Target, an OmpA-like domain-containing protein from Burkholderiaceae: MLMLLAGCQNTPPKHGLTAAQITALKQAGFHETDEGWEFGINDKVLFETDKFELQPAAQDVITRVASTLLKVGISTVRVYGYTDSTGSDAHNELLSEQRAKAVADELVVAGMARNGLTPIGAGKSHPVADNGTAEGRAQNRRVAIVISTH

Starting binder, a 67-residue minibinder: SEERREERIRELERLREELLEYYPDPEERERMLQILDRMKEPEISEEDFEILYRSLERRLERAAEEQ

The predicted pose of the binder on its target:
């Protein structure tokens, strides 16, 4: 009776991440969102204009993210591709999905299991900056690696 | 089929021998061997096999350029 601890030794909670996992995510550059935790990568770092093949430097970034996730036992992520508000919706959705898939493929190369990865082309939804400025559009052109806390 | 899988495994073992002979950098060799091991997994999809194979090819090409 006296030896019962409310915390239960960081048992695997079905609803959230452990403190060690959260610490590792913060140190790797993830930030907290309403849906969980997110690591955003500017498309300019990842791809050449209108392409979805990863640049060599992008592979290093993705490898480091994958290594962090594997080290702390996180195996399920979504990969969202986002565009700015310009161009046709059909083109933007296809390109963003191809880009999300390229990042997911590189996560597999880095050691993550395919069945934990969900690439999603989200097009121009969820802007993070003002689409009315060139600087804001550049910020909206991104891929995000997302960990849901459910 | 099992025959096709067995042929793939033999081909991957041949490639493993080439990696050990031609690419002595231990860290890069370890990564390439890990890729090879995952290509041998019995339930690997054709898509993932191809993605891993292309990654291995690019690594071999970079190593050859340093000579």
């Amino acid at each position: 009776m006296l030896m019962l601890l409310a915390g239960c030794q960081n048992t695997p909670p079905k609803h959230g991440l452990t403190a060690a996992q959260i610490t590792a995510l913060k140190q790797a550059g993830f930030h907290e969102t309403d849906e969980g935790w997110e690591f955003g990568i500017n498309d300019k770092v990842l791809f050449e204009t209108d392409k979805f093949e990863l640049q060599p430097a992008a592979q290093d970034v993705i490898t480091r993210v994958a290594s962090t996730l594997l080290k702390v036992g996180i195996s399920t992520v979504r990969v969202y591709g986002y565009t700015d508000s310009t161009g046709s919706d059909a083109h933007n959705e296809l390109l963003s999905e191809q880009r999300a898939k390229a990042v997911a493929d590189e996560l597999v190369v880095a050691g993550m299991a395919r069945n934990g990865l969900t690439p999603i082309g989200a097009g121009k939804s969820h802007p993070v900056a003002d689409n009315g400025t060139a600087e804001g559009r550049a910020q909206n052109r991104r891929v995000a690696i997302v960990i849901s806390t459910h | 089929s099992e025959e096709r899988r067995e042929e793939r495994i033999r081909e991957l073992e041949r490639l493993r021998e080439e990696l050990l002979e031609y690419y002595p950098d231990p860290e890069e060799r370890e990564r390439m061997l890990q890729i090879l091991d995952r290509m041998k997994e019995p339930e690997i999809s054709e898509e993932d096999f191809e993605i891993l194979y292309r990654s291995l090819e690019r690594r071999l090409e970079r190593a050859a350029e340093e000579q």

The site spans the target's helical residues Pro56, Gln59, Asp60, Thr63, Lys101, Asp105, Glu106, Val108, Val109, Ala110 and Arg114, plus loop residues Leu54, Gly111 and Met112. All structures and binding changes here are computed, not measured in a laboratory. Each candidate is compared with the template, the best design so far.

Binder Glu6, in helix 1, has no lasting target contact. Which is expected to bind more strongly, E6R or the template?

Prediction: Neither; they look equivalent. Arg6 also stays clear of the target, which probably makes the charge reversal irrelevant.

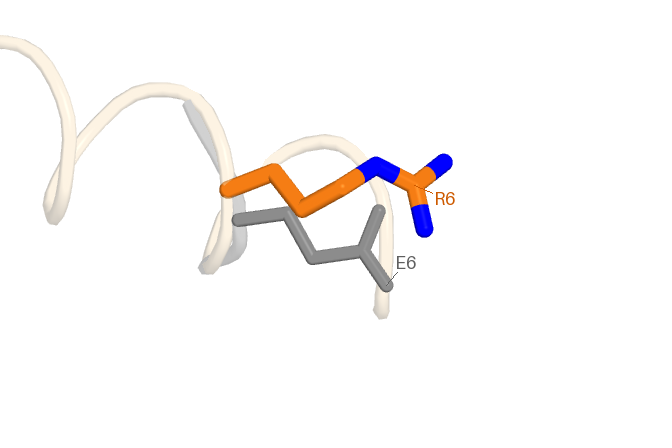
E6R with the old binder overlaid on the new pose, old side chain gray and new orange; target residues, blue in these close-ups, are too distant to appear. Throughout, dashed lines are the polar contacts of just the one model drawn; a bond that most other predictions lack is treated as absent in the text.

Binder Arg38, in helix 2, hydrogen-bonds to the backbone of target Val108 and Val109 and rests against Val108 and Gly111. Could you say whether R38Y is favourable?

Prediction: No, highly unfavourable. The candidate finds no reliable placement. Tyrosine probably cannot replace a flexible, positive side chain beside these backbone carbonyls.

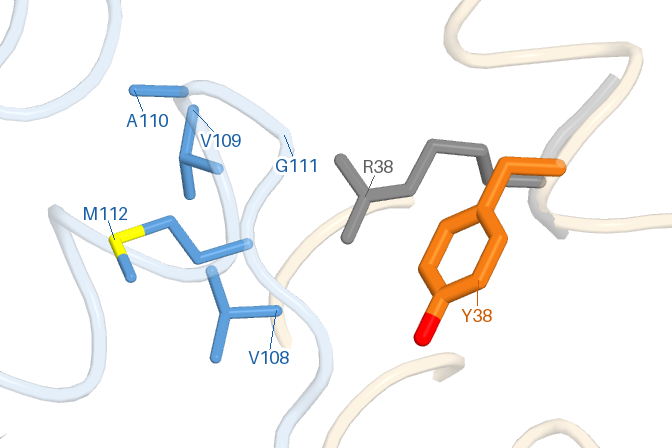
R38Y overlaid on the template's pose, beside target Val108 through Met112.

Binder Asp48, in helix 3, lies against target Arg114 and forms a salt bridge with it. Does D48Q affect binding?

Prediction: It seems to: binding weakens. No dependable pose emerges, plausibly because neutral glutamine cannot keep the charge pairing.

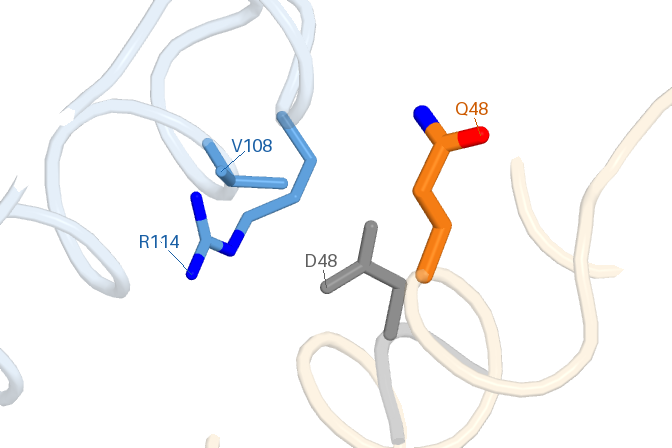
D48Q with target Val108 and Arg114.

Binder Ile51, in helix 3, sits against target Asp105. If the binder carried I51D, would binding get stronger?

Prediction: No, it would weaken greatly. The placement becomes uncertain, and repulsion between the two aspartates is a likely cause.

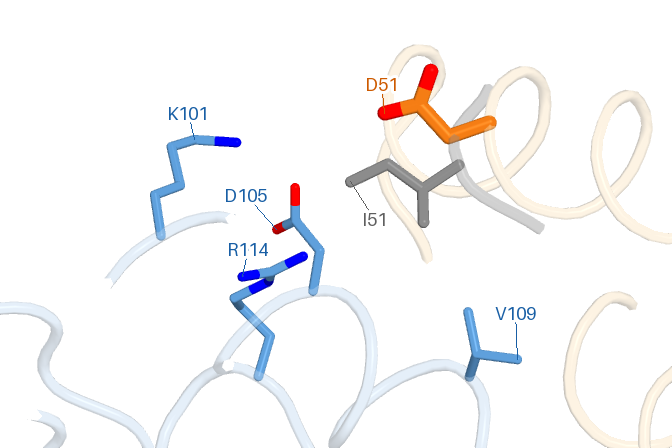
I51D overlaid on the template's pose, with target Lys101, Asp105, Val109 and Arg114.

Binder Arg38 donates hydrogen bonds to the target backbone at Val108 and Val109. How does R38K rank against the template?

Prediction: They look equivalent. Lys38 only grazes target Val108, Gly111 and Met112. The hydrogen bonds thus seem dispensable here, perhaps because a flexible positive side chain remains.

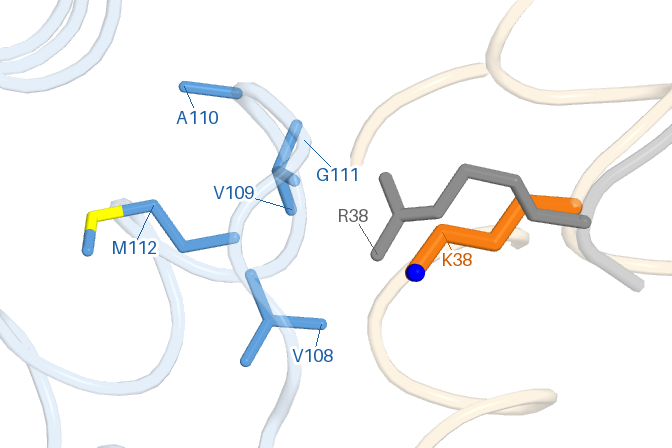
R38K beside target Val108 through Met112.

In binder helix 3, Glu47 is near the like-charged target Asp105, Leu52 meets Val109, Arg58 has no stable contact and Arg62 brushes Gln59. Is E47I/L52Y/R58K/R62S a favourable change?

Prediction: No, strongly unfavourable. The model cannot place this candidate with confidence. Tyrosine may crowd Val109, but no edit can be singled out.

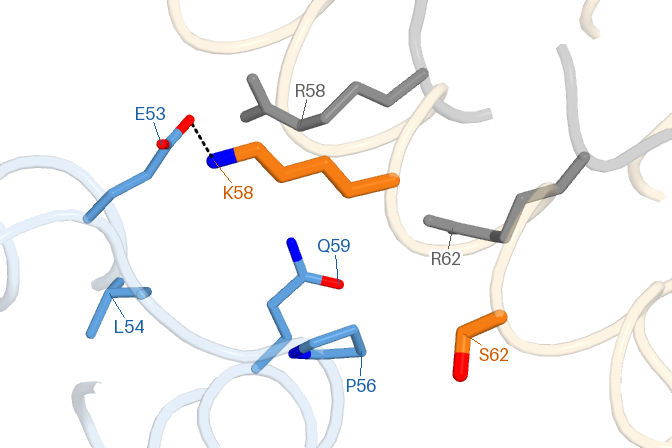
R58K and R62S with target Glu53, Leu54, Pro56 and Gln59.

Binder Ile51 presses its branched side chain against target Asp105. Does I51A affect binding?

Prediction: It seems to: binding improves. Ala51 still touches Asp105. Binder Glu47 gains a salt bridge to target Arg114, and binder Ser55 a backbone hydrogen bond with Gln59, while Arg38 leaves target Gly111. The smaller side chain probably lets helix 3 settle better. This candidate becomes the template.

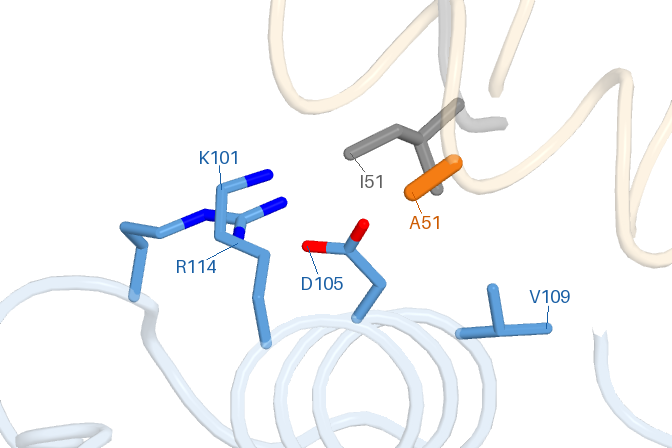
I51A with target Lys101, Asp105, Val109 and Arg114.

Binder Ile35 (helix 2) and Leu52 touch target Val109, and Arg38 bonds to the nearby backbone. Binder Arg58 now lies against target Leu54 and pairs with Glu106. Would I35L/R38L/L52I/R58W strengthen binding?

Prediction: No, it would weaken sharply. No trustworthy pose results. Losing the positive charge at 38 would echo R38Y, though the other edits may contribute.

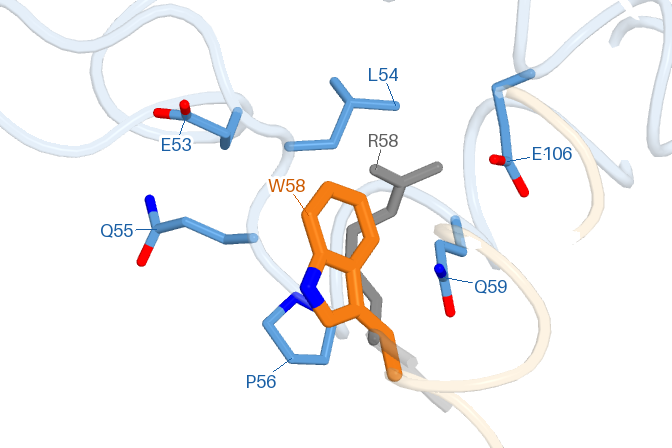
R58W with target Glu53 through Pro56, Gln59 and Glu106.

Binder Leu52 makes a hydrophobic contact with target Val109. Which is expected to bind more strongly, L52M or the template?

Prediction: The candidate appears stronger and becomes the template. Met52 only skims target Val108 and Val109, and binder Ser55 loses its backbone hydrogen bond with Gln59. Methionine's flexibility may suit the valines, but the contacts do not explain the gain.

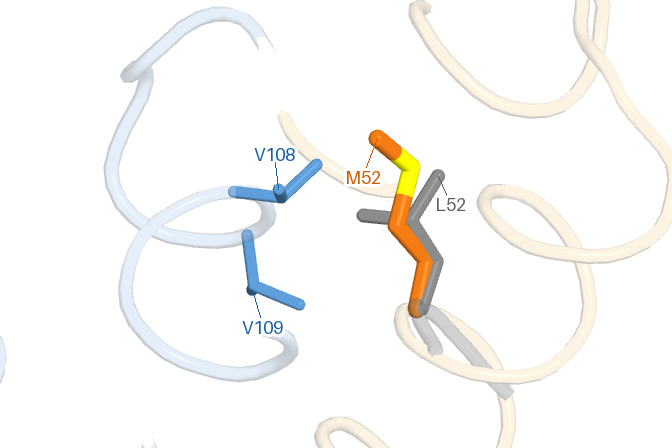
L52M with target Val108 and Val109.

Binder Arg58 touches target Leu54 and Pro56 and forms a salt bridge with Glu106. Could you say whether R58T is favourable?

Prediction: Neutral, so the template stays. Thr58 nestles against target Pro56 and Gln59, binder Ser55 regains its backbone hydrogen bond, and binder Arg59 hydrogen-bonds to target Thr63. These gains may offset the lost salt bridge.

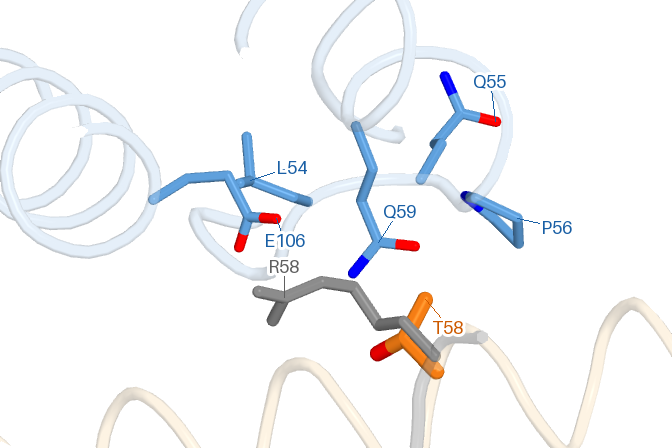
R58T with target Leu54, Gln55, Pro56, Gln59 and Glu106.

Binder Leu19 (helix 1) and Leu60 (helix 3) have no lasting target contact. Arg58 retains the contacts just described, while Arg62 touches target Pro56 and Ala57 and pairs with Asp60. Does L19I/R58T/L60I/R62A affect binding?

Prediction: It seems to: binding improves, giving a new template. Both isoleucines stay off the target. Thr58 meets Pro56 and Gln59, Ala62 meets Pro56, and the Ser55 and Arg59 hydrogen bonds seen with R58T recur. Binder Arg59 also takes over the salt bridge to Asp60. Removing Arg62 may free that partner; R58T alone is neutral, but the other edits are not tested separately.

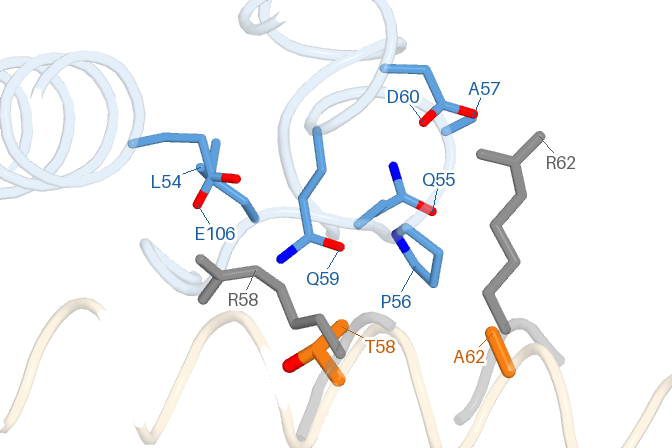
R58T and R62A with target Leu54 through Ala57, Gln59, Asp60 and Glu106.

Binder Arg38 bonds to the target backbone, Glu47 now pairs with target Lys101 and Arg114, Ala51 touches Asp105 and Arg54 (helix 3) grazes it. Would R38K/E47Q/A51V/R54Y strengthen binding?

Prediction: No, it would weaken greatly. Gln47 touches Arg114 but loses both salt bridges. Lys38 skims target Val109 through Gly111, Val51 meets Asp105, Tyr54 meets Glu53, and binder Asp48 leaves Val108. Since R38K is tolerated in an earlier template, the lost charge at 47 and added bulk at 51 are likelier suspects.

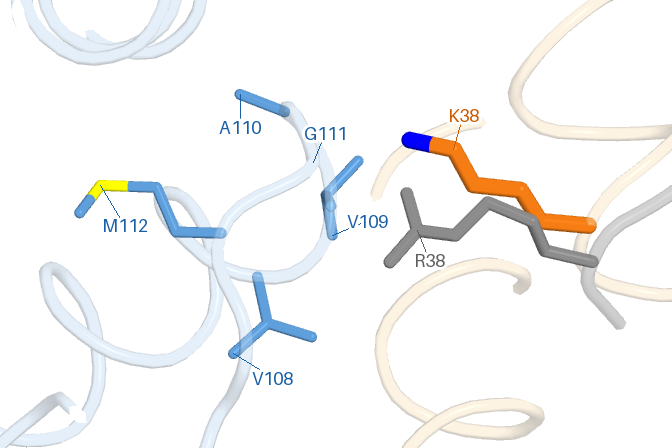
R38K beside target Val108 through Met112.

Binder Glu47 and Ala51 keep their template contacts. Ser55 hydrogen-bonds to target Gln59 and Glu106 and touches Val109, and Thr58 meets Pro56 and Gln59. How does E47Q/A51Y/S55W/T58S rank against the template?

Prediction: The template binds far more strongly. Tyr51 touches target Asp105 and Val109, and Trp55 touches Gln59, Glu106 and Val109, retaining a hydrogen bond to Glu106. However, Gln47 and Ser58 disengage, and binder Arg59 loses its salt bridge to Asp60. The large rings may prop helix 3 away, though their effect is not isolated.

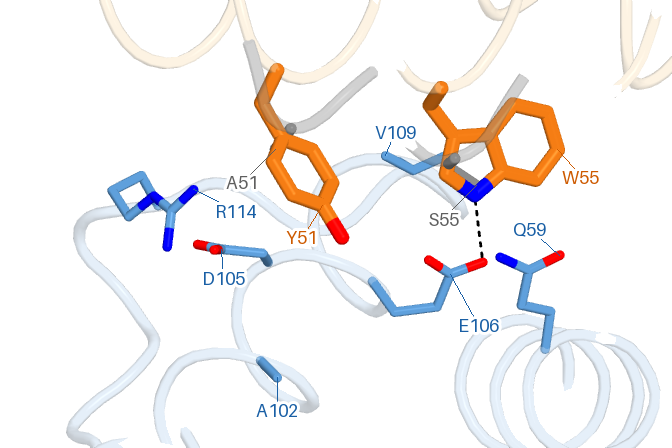
S55W and A51Y with target Gln59, Ala102, Asp105, Glu106, Val109 and Arg114.

Alongside the contacts of binder Arg38, Glu47 and Ala51, binder Arg59 pairs with target Asp60 and Glu106, touches Gln59 and hydrogen-bonds to Thr63. Is R38E/E47A/A51D/R59A favourable?

Prediction: No, unfavourable, and the pose changes. Glu38 pairs with target Lys44, Ala47 touches Glu135, Asp51 hydrogen-bonds to Asn42, and Ala59 brushes Val45 and Val61. The altered charges probably no longer complement the original site.

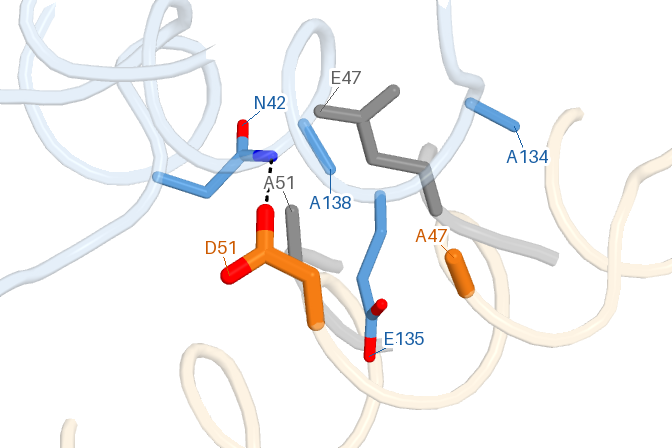
E47A and A51D with the old binder overlaid on the new pose, near target Asn42, Ala134, Glu135 and Ala138.

Binder Asp48 pairs with target Arg114 and touches Val108, while Arg38 faces the target backbone, Ala51 faces Asp105, and Arg59 faces Asp60 and Glu106. Does R38E/D48E/A51E/R59D affect binding?

Prediction: It seems to: binding weakens drastically, with no reliable placement. New acids facing carboxylates and backbone carbonyls probably repel, although their individual shares are unknown.

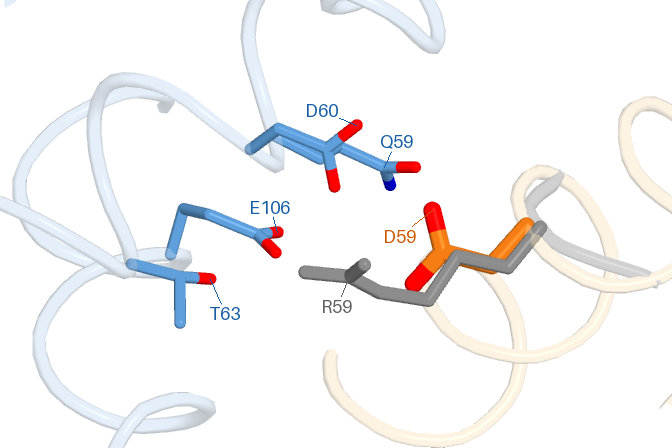
R59D overlaid on the template's pose, with target Gln59, Asp60, Thr63 and Glu106.

Binder Glu43, in a loop, makes no persistent target contact. Would E43D strengthen binding?

Prediction: No, it would stay about the same. Asp43 keeps the charge and likewise stays off the target, so little change is expected. The template stands.

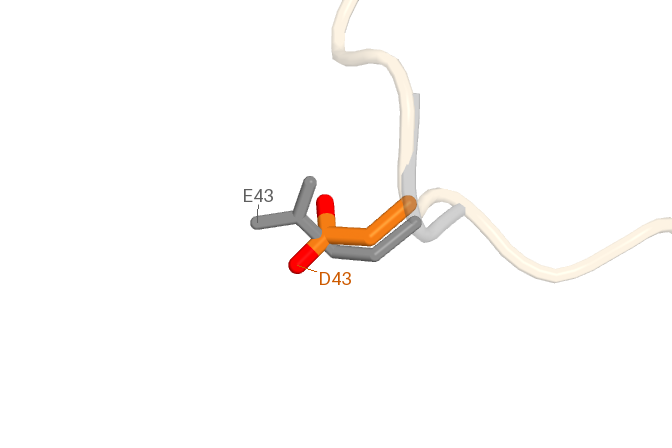
E43D, with no target residue near enough to be drawn.

The best design overall carries L19I/I51A/L52M/R58T/L60I/R62A. It has a confidently modelled interface and is predicted to bind far better than the starting binder.

Final sequence: SEERREERIRELERLREEILEYYPDPEERERMLQILDRMKEPEISEEDFEAMYRSLETRIEAAAEEQ

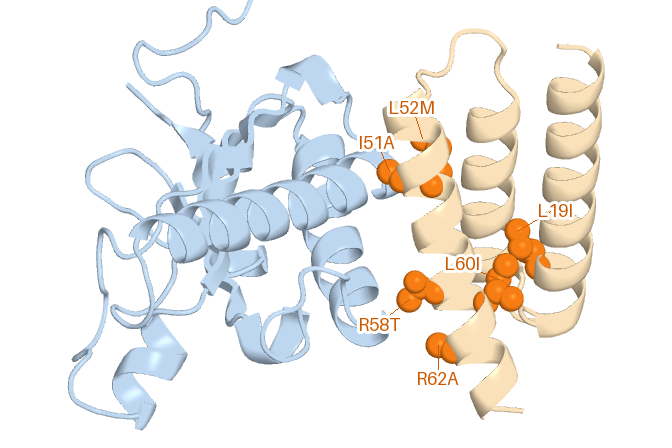
The whole final complex, target pale blue and binder pale orange, with side chains that differ from the start as orange spheres.

Against this target, the predictions favor a close-fitting helix 3 with complementary charges at either end of its contact face. Binder Glu47 and Asp48 supply acids for target Lys101 and Arg114, while binder Arg59 serves Asp60, Glu106 and Thr63. Between them, position 51 does best as a small, uncharged alanine against Asp105, and Ser55 hydrogen-bonds to Gln59 and Glu106. Hydrophobic Ile35 and Met52 cover target Val109, and compact Thr58 and Ala62 fit against Pro56. Position 38 suits arginine, or lysine in the starting design, beside the backbone of Val108 and Val109.

The predictions argue most directly against an acid at 51, tyrosine at 38 and removing the charge at 48. Large rings at 51 and 55, and loss of charge at 47 or 59, also look risky, although that evidence comes only from combined edits.